Client: My target is a Pseudomonadota protein of the phage N4 Gp49/Sf6 gene 66 family: MTNESEIEAEIQATGKTAPRLTPDAIDATIVSEMYHVFPGTTLTICALTLRNGYIVTGESAAASPENFDANIGRKIARDNARNKIWGLEGYLLRERLSQV

The starting design is an antibody Fv: VH: QVQLVQSGAEVKKPGASVKVSCKGSGYTFTSAFMHWVRQAPGQRLEWIGEIFPRIRETKYNQKFKGRVTLTVDISASTAYMELSSLRSEDTAVYYCARLGFFSSLLFFDIWGQGTLVTVSS VL: DVVMTQSPLSLPVTPGEPASISCRSSQSLVYGKGKTLLNWYLQKPGQSPQLLIYGVSNRASGVPDRFSGSGSGTDFTLKISRVEAEDVGVYYCMQLVKDTFTFGQGTKVEIK

A model of the two together, with the target as the first chain:
């Protein structure tokens, strides 16, 4: 598995000049983050508000109440929400390039 | 070429404080949690705490009983760990480590080189 | 805190032979939906720890395929199919299902 940072380093090392998405560009789209844990459950929801007002969500749930951890739940939920931005920004980039 | 570069070794007396720095490069500093882990001589690795630089949210291992403070200087892409009321058992190598994610799995993917803090009277 | 227990704590090996390291947790490390938060780190002499295996069985980038991880729930194993001299160091298992994160005692692998 290659994590996001390793992928970015490989792209930079190849000297590519074509437009591409970077972790910096994805993170720059996020203007706020909110979290909610539903009482009596292990479900955590993260909502990331993007610069254009669009909202992406991500969630996590522990396998059992004894394994629930609010901090771990928020981390996983946030990462799942953030991953959706990659999909949205990837579609937008391809749309822009197709109009050339 | 993601790197975490820490400040140099420190020698301190009991009761003093130490502040270790960790400068991140090659990645967006504000997008990843920074963790701190220490290792006393001949002992296991021990988690100290974390900070999320974007919002400066922290979480600490209760073992340190409020003696640890984690901070960041975002403009310098640098995280700091301050440990106060030092004791001889705080003698250890202190590491910063970045938290990575893949497919809802978590791991420390990049570690600093370590900072030896020696506490002796 | 989740207690992580490794065995053996010292593992002298002959180059070319297999090695096996056990890790047991005081509670299940299954977080959710088939995701188990158990990692292995290797600390070579004089170096920082480095990620070896994440999520029980996934090798980190650049880790040779002679390393494999397995296990479930509370019992985990790291195997080295043929130990090489560069594999010496201390191996730690780590749980991330609960914050505070905890490590095993370490298993020192050395050439005999």
């Amino acid at each position: 598995m290659t994590n996001e940072s390793e992928i970015e380093a490989e792209i930079q090392a190849t000297g590519k000049t074509a437009p591409r998405l970077t972790p910096d560009a994805i993170d720059a789209t996020i203007v706020s983050e909110m979290y909610h844990v539903f009482p009596g459950t292990t479900l955590t929801i993260c909502a990331l508000t993007l610069r254009n007002g669009y909202i992406v969500t991500g969630e996590s749930a522990a396998a059992s109440p004894e394994n629930f951890d609010a901090n771990i739940g928020r981390k996983i939920a946030r990462d799942n929400a953030r991953n959706k931005i990659w999909g949205l920004e990837g579609y937008l980039l391809r749309e822009r390039l197709s109009q050339v | 070429q993601v790197q975490l570069v820490q400040s140099g070794a420190e020698v301190k007396k009991p009761g003093a404080s130490v502040k270790v720095s960790c400068k991140g490069s090659g990645y967006t500093f504000t997008s990843a949690f920074m963790h701190w882990v220490r290792q006393a001589p001949g002992q296991r690795l021990e988690w100290i705490g974390e900070i999320f630089p974007r919002i400066r949210e922290t979480k600490y291992n209760q073992k340190f009983k409020g003696r640890v403070t984690l901070t960041v200087d975002i403009s310098a892409s640098t995280a700091y760990m301050e440990l106060s009321s030092l004791r001889s058992e705080d003698t250890a190598v202190y590491y910063c480590a970045r938290l990575g994610f893949f497919s809802s799995l978590l791991f420390f993917d990049i570690w600093g080189q370590g900072t030896l803090v020696t506490v002796s009277s | 805190d989740v207690v992580m227990t490794q065995s053996p704590l010292s593992l002298p090996v002959t180059p070319g032979e297999p090695a096996s390291i056990s890790c047991r947790s005081s509670q299940s490390l299954v977080y959710g939906k088939g995701k188990t938060l158990l990692n292995w780190y290797l600390q070579k002499p004089g170096q920082s720890p480095q990620l070896l295996i994440y999520g029980v069985s996934n090798r980190a980038s650049g880790v040779p395929d002679r390393f494999s991880g397995s296990g479930s729930g509370t019992d985990f194993t790291l195997k080295i199919s043929r130990v090489e001299a560069e594999d010496v160091g201390v191996y730690y298992c780590m749980q991330l299902v609960k914050d505070t994160f905890t490590f095993g005692q370490g298993t020192k692998v050395e050439i005999k």

How does it sit on the target?

Consultant: All structures and outcomes here are computational predictions, with no experimental measurements behind them. Numbering runs sequentially along each chain, not by an antibody scheme.

The heavy chain meets a charged, largely helical surface, where heavy E50, R54 and E57 form salt bridges with target K75, E33 and R74, respectively. The light chain hydrogen-bonds around target N67 and rests its Y31 against target A62, I72 and I76.

Client: What does light Y54W do?

Consultant: It is predicted to be neutral. Neither ring makes steady contact with the target from this framework position, so the start remains the working design.

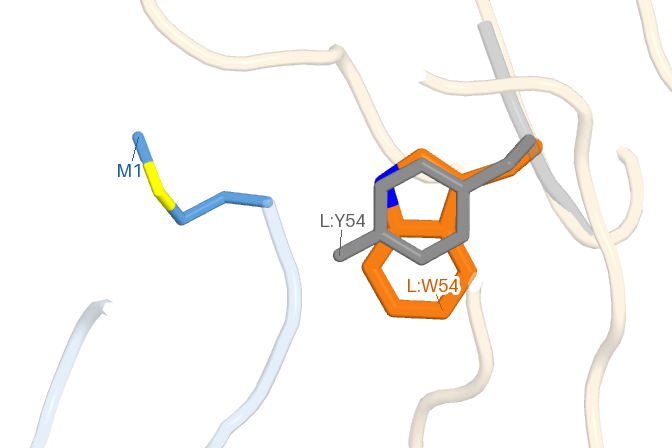
Light Y54W is shown with target M1, with the old side chain gray, the new one orange and the target blue. Throughout, dashed lines are the polar contacts of just the one model drawn; some don't hold up in repeat predictions, and the text doesn't count them.

Client: What about light S61I + light K98G?

Consultant: The prediction is strongly deleterious, and the mutant has no reliable pose. Light S61 only grazes the target, whereas light K98 hydrogen-bonds to the backbone of target E66 and F68. Losing that lysine is the likelier cause, though neither replacement is tried alone.

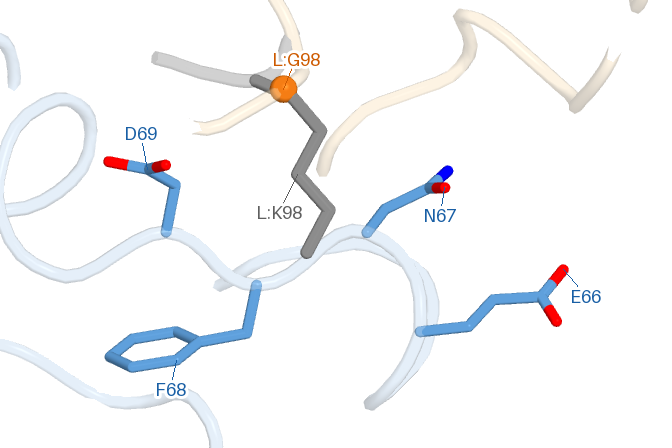
Light K98G is overlaid on the working design's pose beside target E66, N67, F68 and D69.

Client: And heavy R54H?

Consultant: This is predicted to be neutral and is not kept. Histidine gives up the salt bridge to target E33 but also removes a positive charge near target R78, so the effects may cancel.

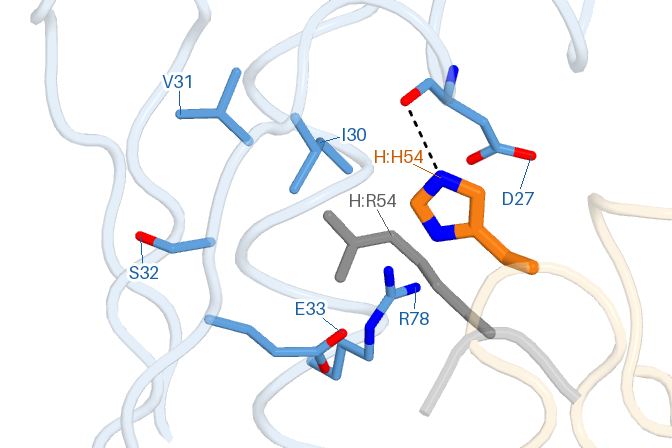
Heavy R54H appears with target D27, I30, E33 and R78.

Client: How does heavy F52Y + light Q27F fare?

Consultant: It is predicted to be beneficial and becomes the working design. In CDR-H2, tyrosine keeps the ring against target R78, adds packing with target E33 and hydrogen-bonds to both. In CDR-L1, phenylalanine trades a hydrogen bond to target N67 for a glancing contact with target E66. The new hydroxyl plausibly drives the gain, but its share is not isolated.

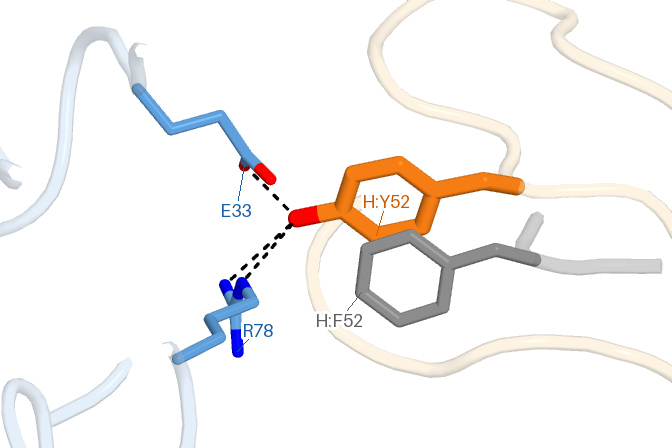
Heavy F52Y is drawn with target E33 and R78.

Client: What happens with heavy R54S?

Consultant: A strongly deleterious effect is predicted, with no dependable pose. Serine is probably too short to replace arginine's salt bridge to target E33 or its hydrogen bond to the backbone of target I30.

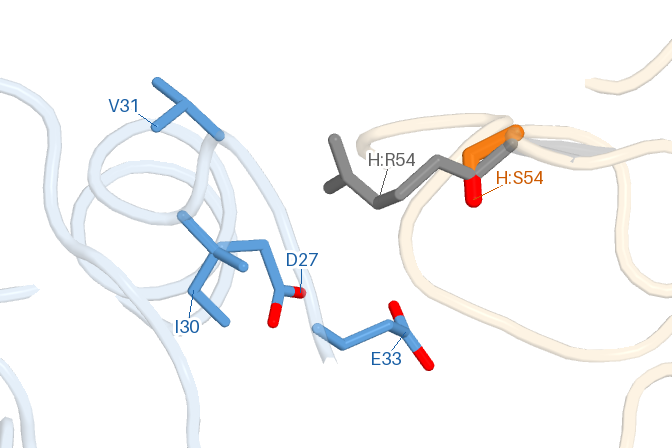
Heavy R54S is overlaid on the working design's pose near target D27, I30, V31 and E33.

Client: And light L96V?

Consultant: The replacement is predicted to be beneficial and joins the working design. Both side chains only brush target I72 from CDR-L3. Light F27 now settles against target E66, but the local contacts do not explain the gain.

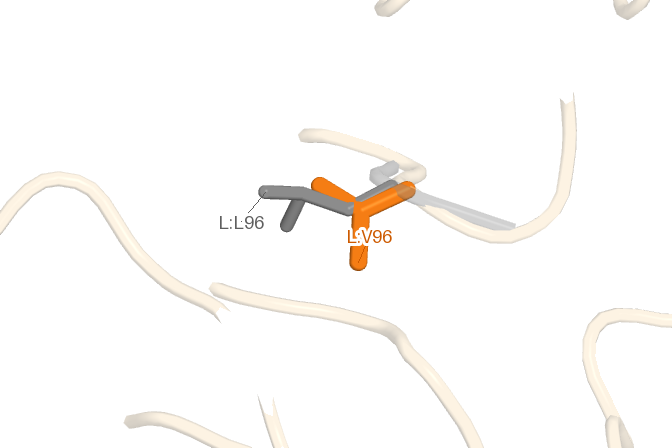
Light L96V is shown with no target residue close enough to draw.

Client: What about heavy Y52M + light F27M?

Consultant: That pair is predicted to be deleterious. Heavy M52 loses the hydrogen bonds and close packing with target E33 and R78, while light M27 keeps target N67 but loses E66. Flexible methionines seem poor substitutes for one or both rings.

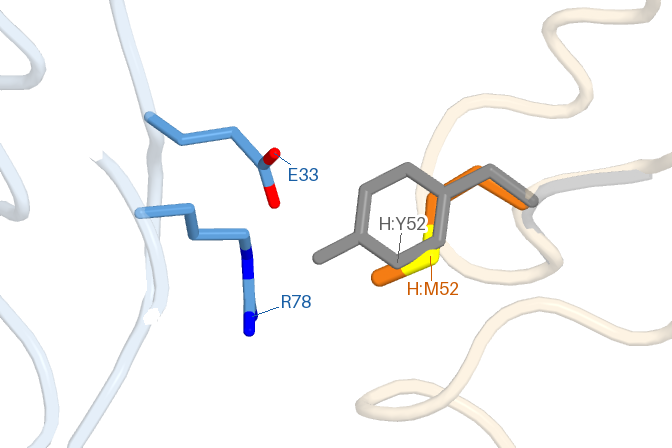
Heavy Y52M appears beside target E33 and R78.

Client: How does heavy R54L do?

Consultant: It is predicted to be strongly deleterious, leaving the pose uncertain. Leucine cannot pair with target E33, which suggests that nonpolar bulk is no substitute for arginine here.

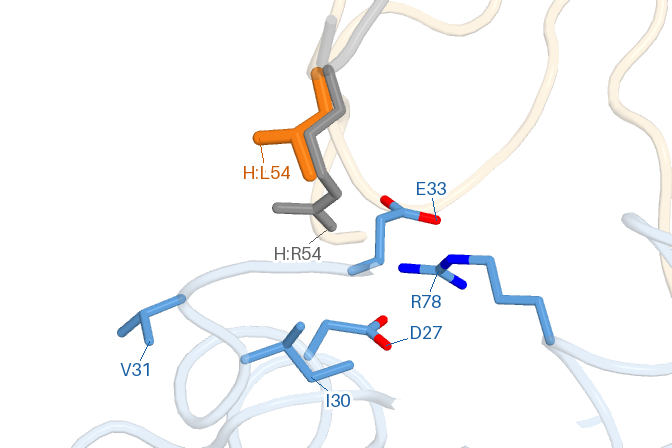
Heavy R54L is shown with target D27, I30, E33 and R78.

Client: And heavy R54K + light D99S?

Consultant: The predicted effect is neutral, so the working design stands. Lysine preserves the salt bridge to target E33, along with the nearby like charge of target R78. Light S99 replaces a possible repulsion from target D69 with a hydrogen bond, yet the pair brings no net gain.

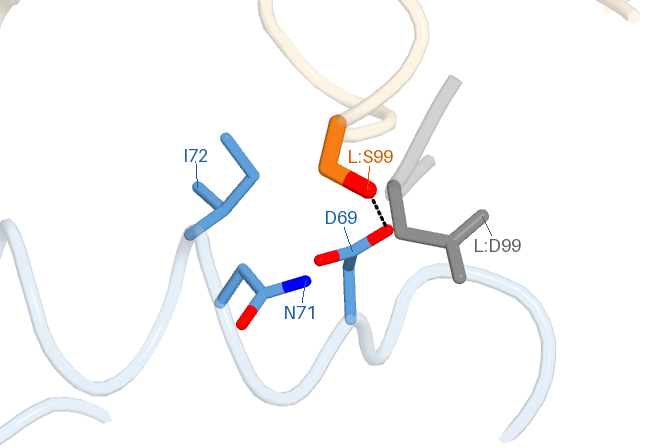
Light D99S is drawn with target D69, N71 and I72.

Client: What comes of heavy E57L + light F101P?

Consultant: This mutant is predicted to be deleterious. The heavy replacement removes the salt bridge to target R74, and the light one removes a ring lying against target I72. Neither new residue makes steady contact, and either loss could matter.

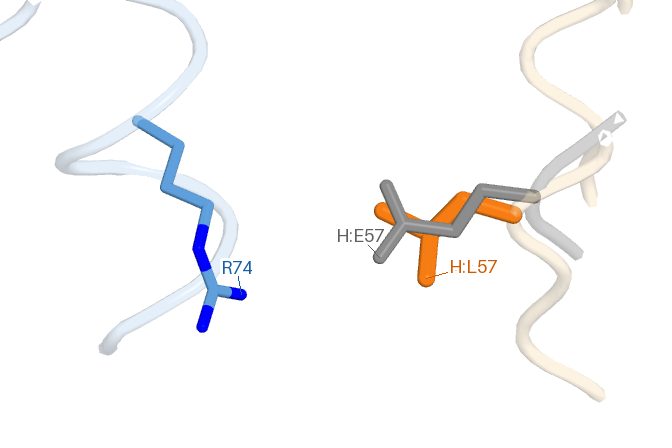
Heavy E57L appears with target R74.

Client: And heavy S104H + light V30S?

Consultant: Together they are predicted to be deleterious. The heavy position still hydrogen-bonds to target N80, and the light backbone to target N67. However, light Y31 loses hydrogen bonds to the backbone of target D69 and G73, so the cost may be indirect.

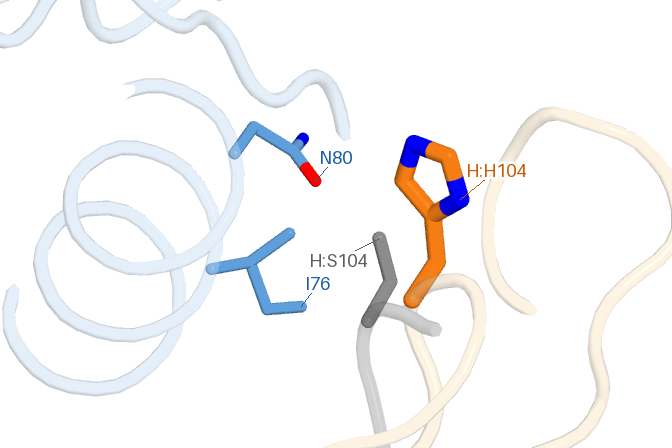
Heavy S104H is shown beside target I76 and N80.

Client: What about heavy S31H + light D99R?

Consultant: Here the prediction is strongly deleterious. Heavy H31 hydrogen-bonds to target R78 instead of D27. Light R99 keeps its backbone bond to target D69 but stops packing against target N71. Arginine may also be unwelcome near target K75, though the blame cannot be divided.

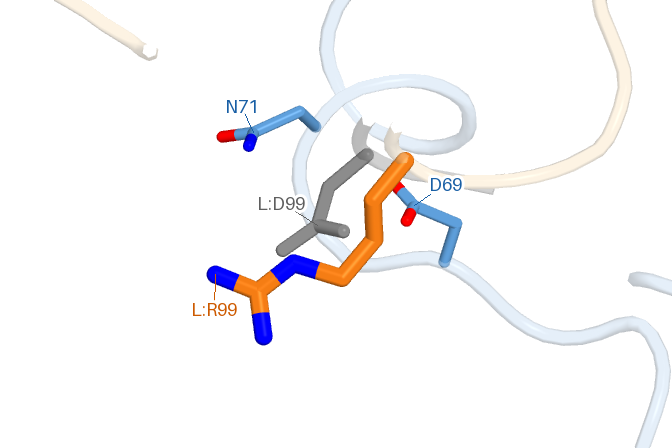
Light D99R is drawn with target D69 and N71.

Client: How does heavy S31K + heavy R54L compare?

Consultant: It is predicted to be deleterious. Leucine loses the salt bridge to target E33, while lysine hydrogen-bonds to the backbone of target D27 and I30. The setback is smaller than with heavy R54L alone, so those bonds may partly compensate.

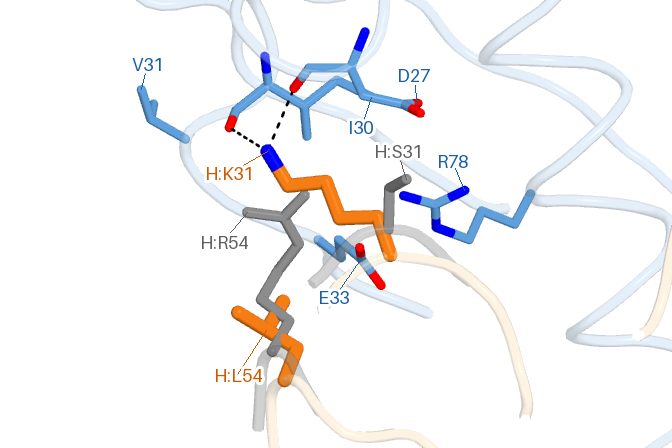
Heavy S31K + heavy R54L is shown with target D27, I30, E33 and R78.

Client: And heavy F33Y + heavy I55L?

Consultant: A beneficial effect is predicted, and both enter the working design. Heavy Y33 lies against target K75 as phenylalanine does, with no new hydrogen bond to the target evident. Heavy L55 reaches target E33, where isoleucine makes no steady contact. That extra packing may help, but either replacement could contribute.

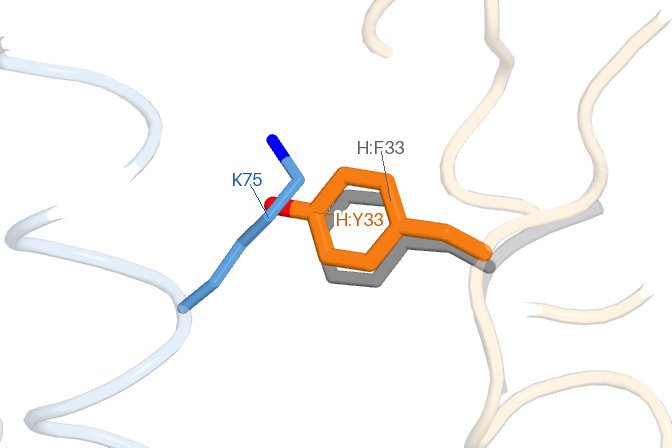
Heavy F33Y appears beside target K75.

Client: What does light Y31E do?

Consultant: It is predicted to be strongly deleterious, and no convincing pose emerges. Tyrosine covers a nonpolar patch formed by target A62, I72 and I76. Glutamate probably forfeits that packing while bringing a charge that is costly to bury.

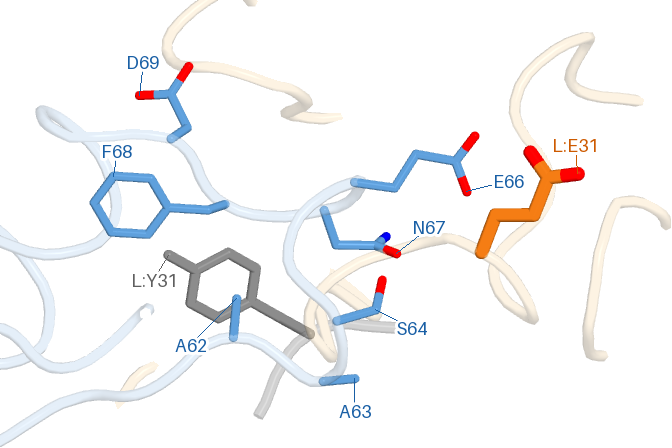
Light Y31E is overlaid on the working design's pose near target A62, A63, F68 and D69.

Client: What about heavy E50Q + light S28N?

Consultant: The combination is predicted to be deleterious. Light N28 retains the backbone hydrogen bond to target N67, but uncharged heavy Q50 loses the salt bridge to target K75. That seems the likelier cause, although contacts elsewhere with target E33, E66 and D69 also disappear.

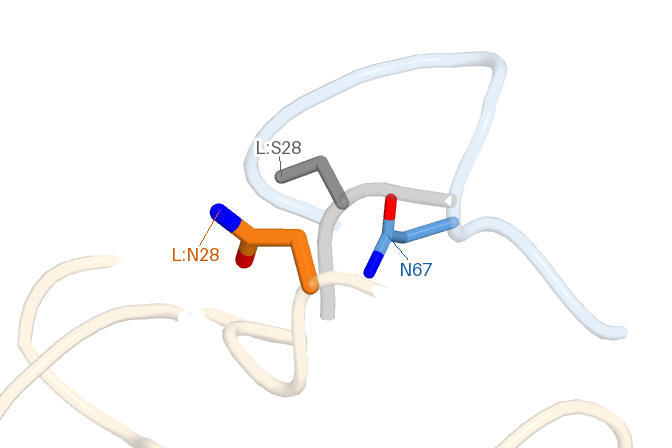
Light S28N is drawn with target N67.

Client: And heavy L55I + light G32S?

Consultant: These are predicted to be deleterious together. Returning to isoleucine removes that position's packing against target E33, while light S32, like glycine, only skims the target loop around A61. This supports a role for heavy L55 without isolating it.

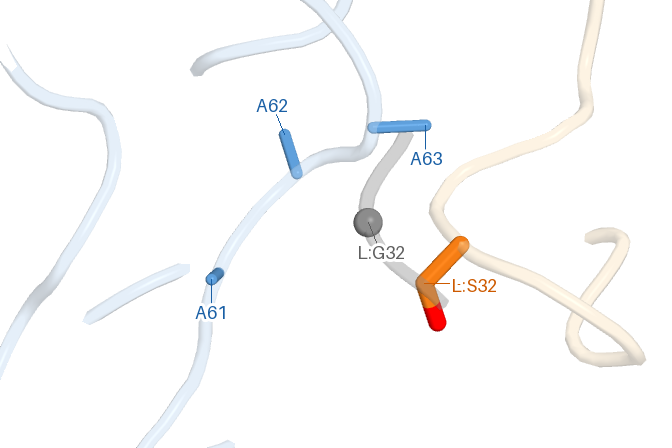
Light G32S is shown with target A61, A62 and A63.

Client: Which design ranks best overall?

Consultant: The working design carrying heavy F33Y + heavy F52Y + heavy I55L + light Q27F + light L96V. It is predicted to be far better than the start, with a confidently modelled interface.

Its sequence is: VH: QVQLVQSGAEVKKPGASVKVSCKGSGYTFTSAYMHWVRQAPGQRLEWIGEIYPRLRETKYNQKFKGRVTLTVDISASTAYMELSSLRSEDTAVYYCARLGFFSSLLFFDIWGQGTLVTVSS VL: DVVMTQSPLSLPVTPGEPASISCRSSFSLVYGKGKTLLNWYLQKPGQSPQLLIYGVSNRASGVPDRFSGSGSGTDFTLKISRVEAEDVGVYYCMQVVKDTFTFGQGTKVEIK

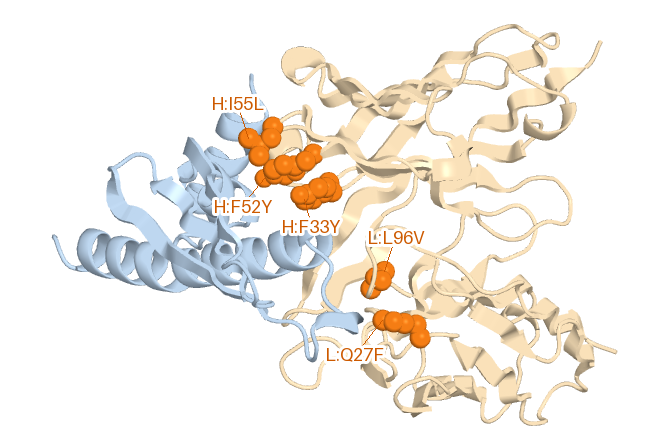
The whole final complex shows the target in pale blue and the binder in pale orange, with side chains that differ from the start as orange spheres.

Client: So what does this target want from a binder?

Consultant: On the heavy side, the predictions favor complementary charges backed by packing. Glutamates at heavy 50 and 57 pair with target K75 and R74, while heavy Y33 and F101 lie against that lysine. Around target E33 and R78, they favor a hydrogen-bonding ring at heavy 52, leucine at heavy 55 and a sizeable polar side chain that can carry positive charge at heavy 54. Histidine is tolerated there in the starting design, so the salt bridge itself may not be essential.

On the light side, they favor aromatic Y31 on the nonpolar patch, F101 against target I72, K98 reaching the target backbone, F27 beside target E66 and N67, and the smaller valine at 96.

They argue most directly against serine or leucine at heavy 54 and glutamate at light 31. Removing either heavy glutamate's charge, or placing glycine at light 98 or arginine at light 99, also looks unfavorable. Those cautions, like many of the preferences, rest on paired replacements and are less certain.